Mutating a minibinder against a Pseudomonadaceae tail fiber protein

The surface that the binder covers on this Pseudomonadaceae tail fiber protein has two parts: a long, alanine-rich helix and a neighboring patch of strands and loops, where hydrophobic side chains lie beside charged ones.

Target sequence: MTAPVIPALPAPPVRSDAPSDFAAKADAFAASLVAFVDDVNGSASFIDQRATDADNRATDSANSASAAAQAKTDAELARDAAQNVANFKGAWSSLSGALNPPASVTHNGQIWSLLYALGNVAASEPGVSADWVVQGGIDASKTANFTAGRNSAYWLGSSITVTLPDTTTPPPTGTFVRLTKALTANPVVQAGAGSAVIATSKGNDTSVTFDVNAEIIFIFNGTNWEV

Starting binder, 88 residues with three helices: MREYIIRQLKRFINIIETKVEEKYEELKKTSKNKEALEAFRKDGRKLAEKLKELLEAAKTAPEENEEELYKDYSKLMDVVFFFMIFLN

Folding the sequences together gives this model.
């Protein structure tokens, strides 16, 4: 890519020129000024174009760097997820003997990660002992009406109303809410704000009664909550 | 109880198989740690196979074994939802 070349101006007249030479040089010089101004403006436009191209390349480079950083983050999350599955030991109450980090367990509707090696895992209760850290600060026990969080689990102690998460900004497909309950409770689960409803085997509804003695699991399918 | 467990196992086999492969393909395009990505896919597929094994056991479980079936199901579902936190 080559900058435009500005032609030299013709020689101007001087007072020592013969009269006819003076007139010819004056006419030629005056005529050349219009083209010269156009050529200078053309060079300025060329420089502006190169500055714009450089700015565009800088923007493209920044966007590429941002995309690469996101890919690295996603890969690290996938690796960490695979490691966490491999480290999962099941319910704390089913364990005995020694347990070394990394290890995770379920207890009281939460997932706990082990911080320190234990000689007797049964003597170190998650939520009581400082040997464990909760992976999500989810309130597992509810006795008053509430709105469930995304990817959450709750035990329902009474016949309360549970509102599923807001879907006005749709959550990712696969977002879940897990519910269990006291045997005598019959809670109601209702759709939250947004257009999502509850899709059951018997059709769509804005609410369902939780009346079975089993865990009930709501999964967002991109549009509605499947149960 | 058994019918409930069978329905949930079928449901989550489909979810896990679908989400693992979708996440693998998404990350495959840009991941620089191919070993971790392949381990993730293998672990997700292994989880789906464990769900299928329990599904077959649930189809033939005698009624007196339903409490133990539910305990096995509950343990496996805890692993499923732990994994789902990272898929979502």
């Amino acid at each position: 890519m080559t900058a435009p070349v500005i032609p030299a101006l013709p020689a101007p007249p001087v007072r020592s020129d013969a009269p006819s030479d003076f007139a010819a040089k004056a006419d030629a010089f005056a005529a050349s000024l219009v083209a010269f101004v156009d050529d200078v403006n053309g060079s300025a436009s060329f420089i502006d174009q190169r500055a714009t191209d450089a700015d565009n390349r800088a923007t493209d480079s920044a966007n590429s760097a941002s995309a690469a950083a996101q890919a690295k983050t996603d890969a690290e999350l996938a690796r960490d997820a695979a490691q966490n599955v491999a480290n999962f030991k099941g319910a704390w109450s089913s364990l005995s003997g020694a347990l070394n980090p990394p290890a995770s367990v379920t207890h009281n509707g939460q997932i706990w990660s082990l911080l320190y090696a234990l000689g007797n895992v049964a003597a170190s209760e998650p939520g009581v002992s400082a040997d464990w850290v909760v992976q999500g600060g989810i309130d597992a026990s509810k006795t008053a009406n509430f709105t469930a969080g995304r990817n959450s689990a709750y035990w329902l102690g009474s016949s309360i109303t549970v509102t599923l998460p807001d879907t006005t900004t749709p959550p990712p497909t696969g977002t879940f809410v897990r519910l269990t309950k006291a045997l005598t409770a019959n809670p109601v689960v209702q759709a939250g704000a947004g257009s999502a409803v509850i899709a059951t085997s018997k059709g769509n509804d804005t609410s369902v009664t939780f009346d079975v003695n089993a865990e009930i699991i709501f999964i967002f399918n991109g549009t509605n909550w499947e149960v | 109880m058994r019918e409930y467990i069978i329905r949930q196992l079928k449901r989550f086999i489909n979810i896990i198989e679908t989400k693992v492969e979708e996440k693998y393909e998404e990350l495959k395009k840009t991941s620089k740690n191919k070993e971790a990505l392949e381990a993730f896919r293998k672990d997700g597929r292994k989880l789906a196979e464990k769900l299928k094994e329990l599904l077959e056991a649930a189809k033939t479980a005698p009624e007196e074994n339903e409490e133990e079936l539910y305990k096995d199901y509950s343990k496996l579902m805890d692993v499923v939802f732990f994994f789902m936190i990272f898929l979502n």

All structures and effects on binding described here are computed predictions, not laboratory measurements. Each design is compared with the reference, the best binder up to that point. Residues belong to the binder unless marked as the target's.

Problem: What does F40->Y do to affinity for the target?

Solution: It reduces predicted affinity. F40, in helix 2, rests against target A78 and A82, and the variant has no reliable pose. The added hydroxyl may be hard to accommodate against these alanines in the starting binder.

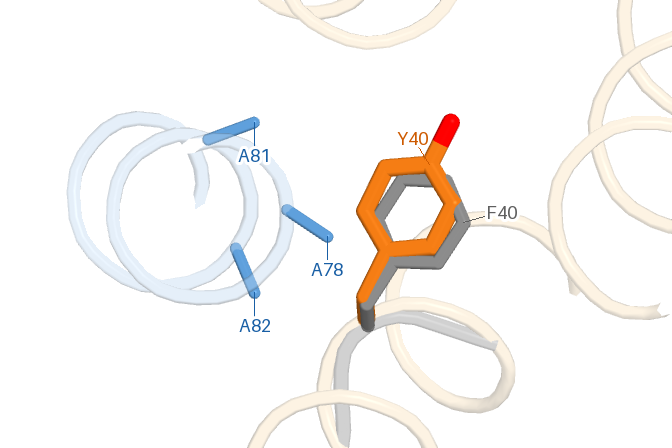
F40->Y near target A78, A81 and A82, with the old side chain gray, the new one orange and target residues blue. Dashes in these pictures mark polar contacts in a single prediction; some don't hold up in repeat predictions, and the text doesn't count them.

Problem: If A36->Q/F86->Q were built, would it beat the reference?

Solution: No, it is predicted to fall far short. A36 in helix 2 touches target R79, and F86 in helix 3 touches target A81. The variant cannot be placed confidently. Polar glutamines may spoil this packing, but neither mutation is tested alone.

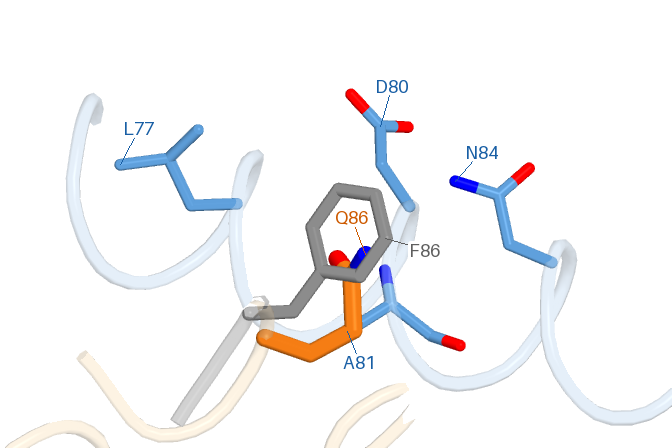
F86->Q on the earlier pose, near target L77, D80, A81 and N84.

Problem: How would binding shift with R11->E?

Solution: It is expected to weaken greatly. R11, in helix 1, lies against target I219 and E226. Glutamate yields no dependable pose, perhaps because it brings a negative charge toward an acidic residue.

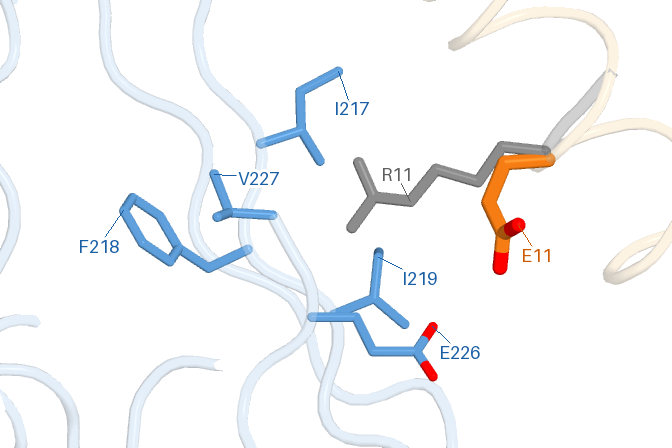
R11->E on the earlier pose, near target I217, I219 and E226.

Problem: Does N88->Q make the binder less effective?

Solution: No, it is predicted to be more effective, and it becomes the reference. The terminal N88 hydrogen-bonds to target N151 and the backbone of target G174. Glutamine keeps these bonds and also packs against target P172 and G174, so its extra methylene seems to add useful reach.

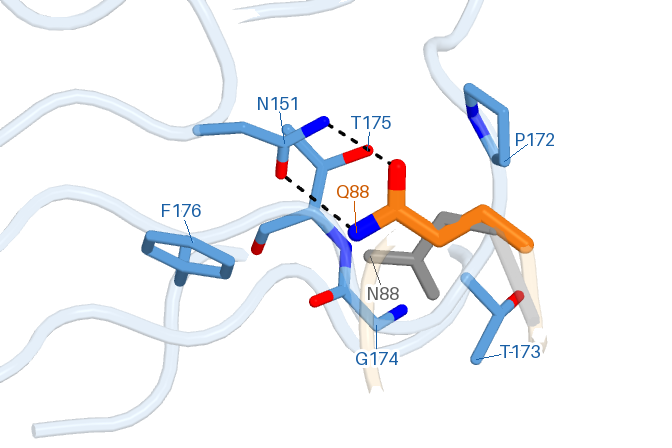
N88->Q among target N151, P172 and G174.

Problem: Does Q8->K help or hurt?

Solution: It hurts predicted binding badly. Q8, in helix 1, only grazes target I217. Lysine hydrogen-bonds to the backbone of target I217 and E226 and touches target V227, while the pose shifts and Y4 and R11 change partners. These contacts do not explain the loss.

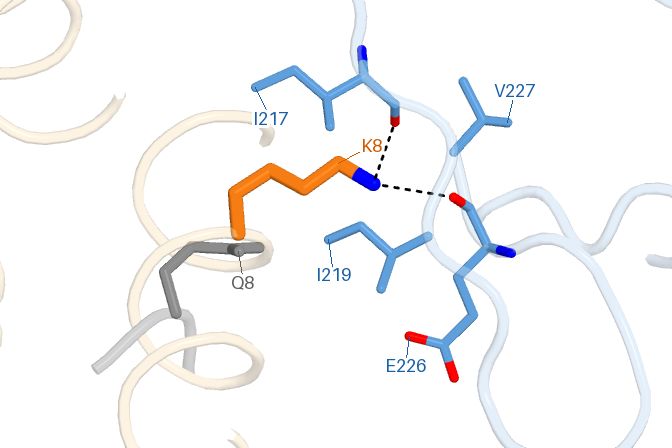
Q8->K beside target I217, I219, E226 and V227.

Problem: What does F81->G do to affinity?

Solution: Computed affinity drops sharply. F81, in helix 3, sits against target F176, R178 and I217 on the strands, and no convincing pose remains without it. Glycine probably leaves this patch uncovered and may also loosen the helix.

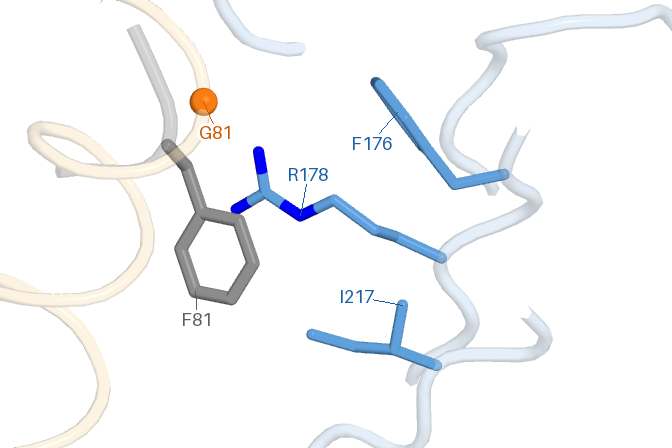
F81->G facing target F176, R178 and I217.

Problem: Would an R11->I variant outperform the reference?

Solution: No, it is modelled as far weaker, with no trustworthy pose. In this reference, R11 hydrogen-bonds to the backbone of target I217 and E226 and contacts target V227. Isoleucine's shorter, nonpolar side chain cannot make such bonds, which may explain the result.

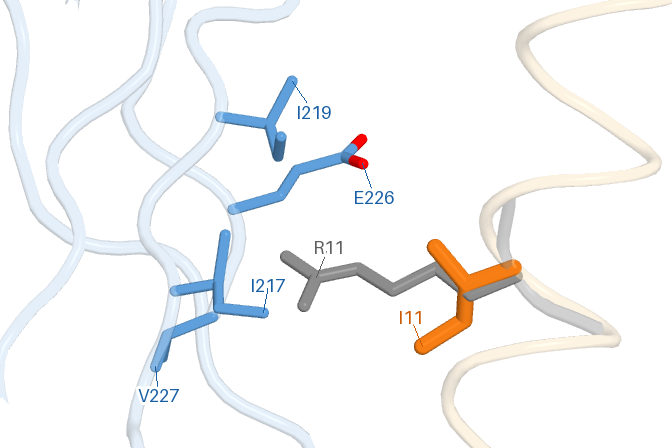
R11->I on the earlier pose, near target I217, E226 and V227.

Problem: How would binding change if the binder took on F12->I?

Solution: It is predicted to strengthen, and the mutation joins N88->Q in the reference. F12, in helix 1, presses on target I217 and I219, whereas isoleucine just brushes the latter. The pose shifts, and Y4 and Q8 now hydrogen-bond to the backbone of target I217. The smaller side chain may let the helix settle better along the strand.

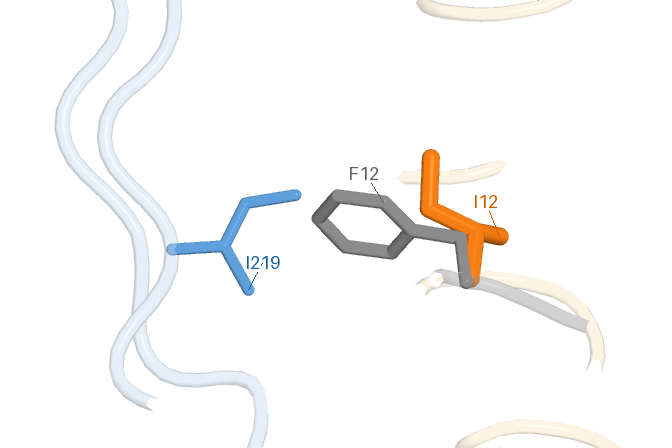
F12->I next to target I219.

Problem: Does R11->E make this new reference less effective?

Solution: Yes, much less, according to the prediction. R11 now forms a salt bridge with target E226. In a shifted pose, glutamate touches target N221 and E226, bringing like charges together. R7 takes over the salt bridge, apparently without making up for the repulsion.

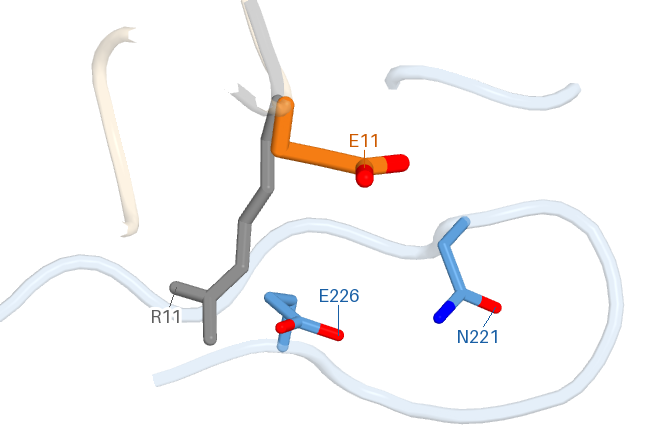
R11->E beside target N221 and E226.

Problem: Is Q8->F a help or a hindrance?

Solution: It is a large hindrance to predicted binding, and the pose becomes uncertain. Phenylalanine cannot reproduce the hydrogen bond from Q8 to the backbone of target I217. Since lysine bonds there and also fares poorly, glutamine's size and neutrality may matter too.

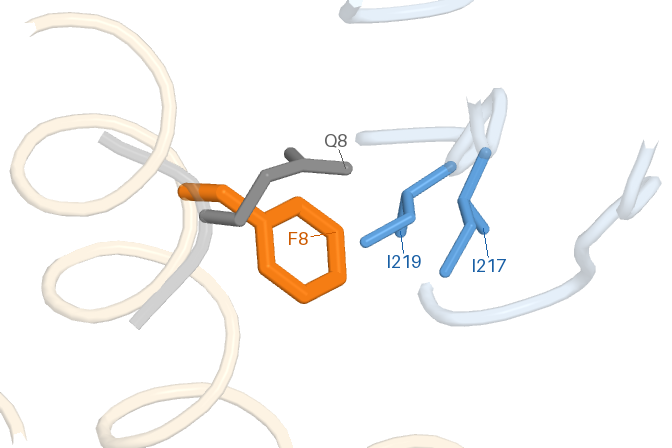
Q8->F on the earlier pose, near target I217 and I219.

Problem: What effect does L47->R have on affinity?

Solution: It leaves predicted affinity about the same, so the reference keeps leucine. L47, in helix 2, contacts target A78, while arginine finds no lasting partner. The pose shifts and F40 leaves target V85, suggesting that these contacts are dispensable here.

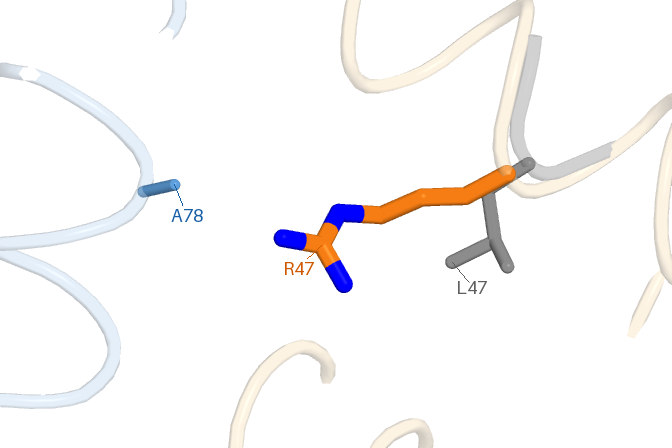
L47->R near target A78.

Problem: Assuming R11->E/F40->Y were made, would it bind better than the reference?

Solution: No, it is expected to bind far worse. The salt bridge to target E226 again gives way to neighboring negative charges, and position 40 loses target V85 as the pose moves. R11->E is very damaging alone, so it could account for the loss.

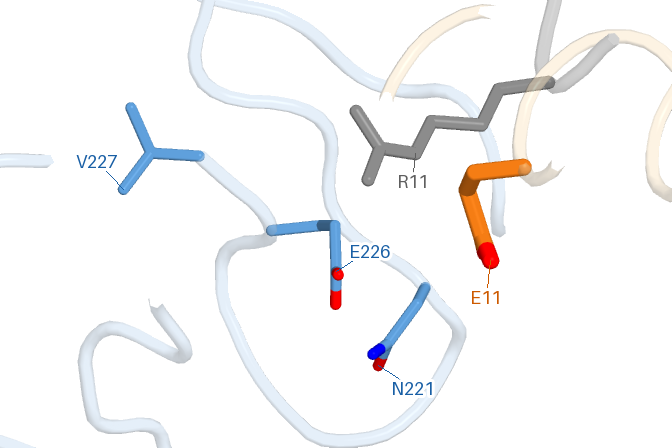
R11->E with target N221, E226 and V227.

Problem: How would binding respond to F40->Y/D43->T?

Solution: Modelled binding strengthens, and both mutations enter the reference. In helix 2, F40 touches target V85, and Y40 reaches target A82 as well. D43 scarcely meets target A81, whereas T43 nestles against target L77, A78 and A81. L87 also gains contact with target A82, V85 and A86. Threonine plausibly suits this nonpolar stretch better than charged aspartate and may help tyrosine fit, but it is never tested alone.

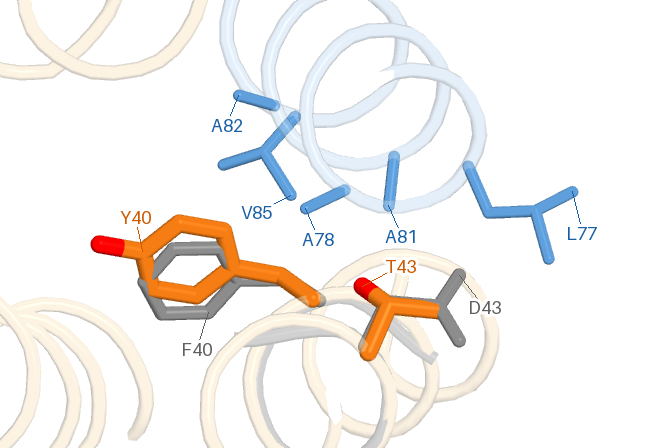
F40->Y/D43->T along target L77, A78, A81, A82 and V85.

Problem: Does V80->A/F86->N render the binder less effective?

Solution: Yes, far less effective in the prediction. In helix 3, V80 only skims target A75, but F86 is surrounded by target A82, Q83, A86, F88 and I111. Neither replacement holds a contact, and the binder adopts a different pose. Losing the aromatic ring is the likelier cause, though the pairing leaves this unproven.

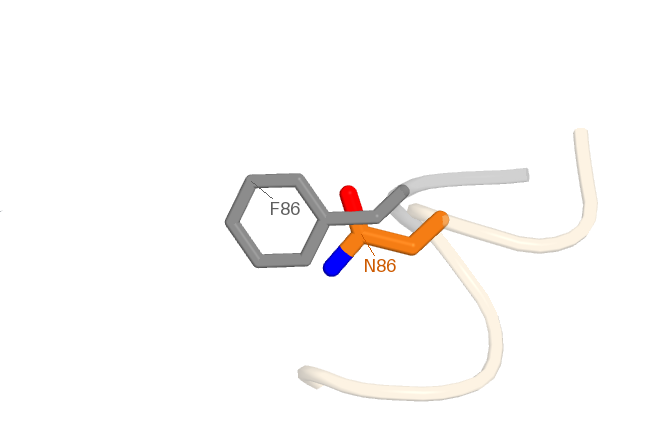
F86->N, with the old binder laid onto the new pose.

Problem: Does R7->K/L54->Q help or hurt?

Solution: It hurts computed binding severely. R7, in helix 1, lightly touches target S201 and V227, while L54, in helix 2, covers target A67 and A68. Neither new residue keeps a stable contact, and in the shifted pose Q8 loses its bond to target I217. Glutamine may be too polar for the alanines, though either mutation could contribute.

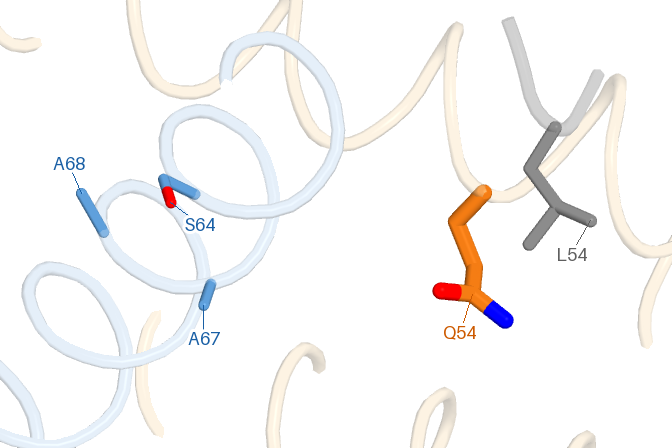
L54->Q near target S64, A67 and A68.

Problem: What does R7->K/L54->K do to affinity?

Solution: It greatly reduces predicted affinity. K7 hydrogen-bonds to the backbone of target V227, but K54 gives up leucine's hold on target A67 and A68. The pose shifts, and Y40 and T43 lose packing along the target helix. This again suggests a need for a nonpolar residue at position 54, although R7->K is present both times and cannot be cleared.

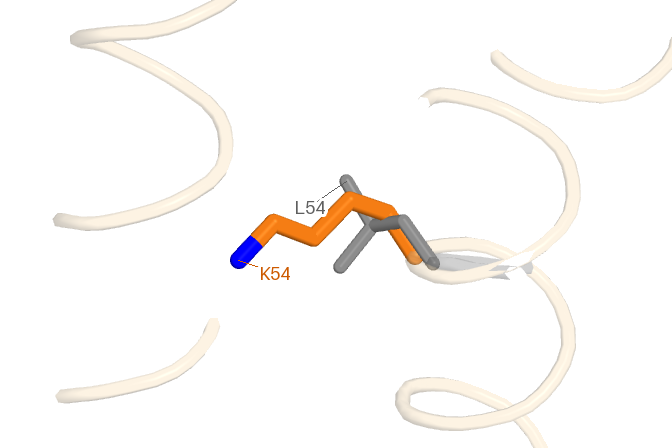
L54->K, with the old binder laid onto the new pose.

The best design overall carries F12->I/F40->Y/D43->T/N88->Q. It is predicted to bind far better than the starting binder, through a confidently modelled interface.

Final sequence: MREYIIRQLKRIINIIETKVEEKYEELKKTSKNKEALEAYRKTGRKLAEKLKELLEAAKTAPEENEEELYKDYSKLMDVVFFFMIFLQ

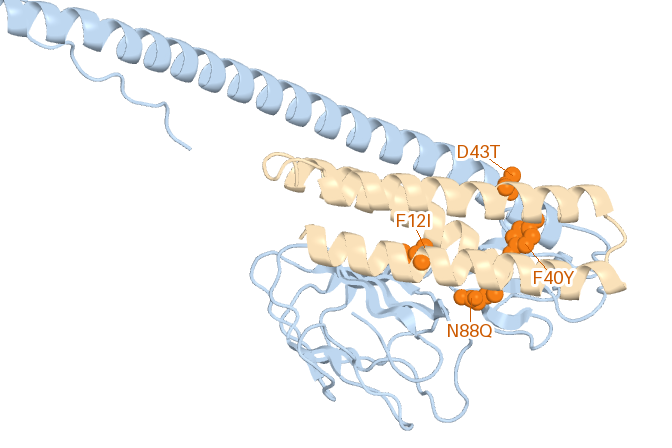
The final complex, with the target pale blue, the binder pale orange and side chains that differ from the start as orange spheres.

On the target's strands and loops, the predictions favor an aromatic ring at binder position 81, over target F176, R178 and I217, and arginine at 11, opposite target E226. They prefer glutamine at 8 and 88, hydrogen-bonding to the backbone of target I217 and to target N151 respectively, and isoleucine over the bulkier phenylalanine at 12.

Along the target's helix, they favor largely nonpolar packing: tyrosine at 40 together with threonine at 43, and probably leucine at 54 and phenylalanine at 86, all judged from paired mutations. Position 47 tolerates arginine in the one setting tested. The changes to avoid are glutamate or isoleucine at 11, lysine or phenylalanine at 8, glycine at 81, tyrosine at 40 on its own and, less certainly, polar replacements at 54 and 86.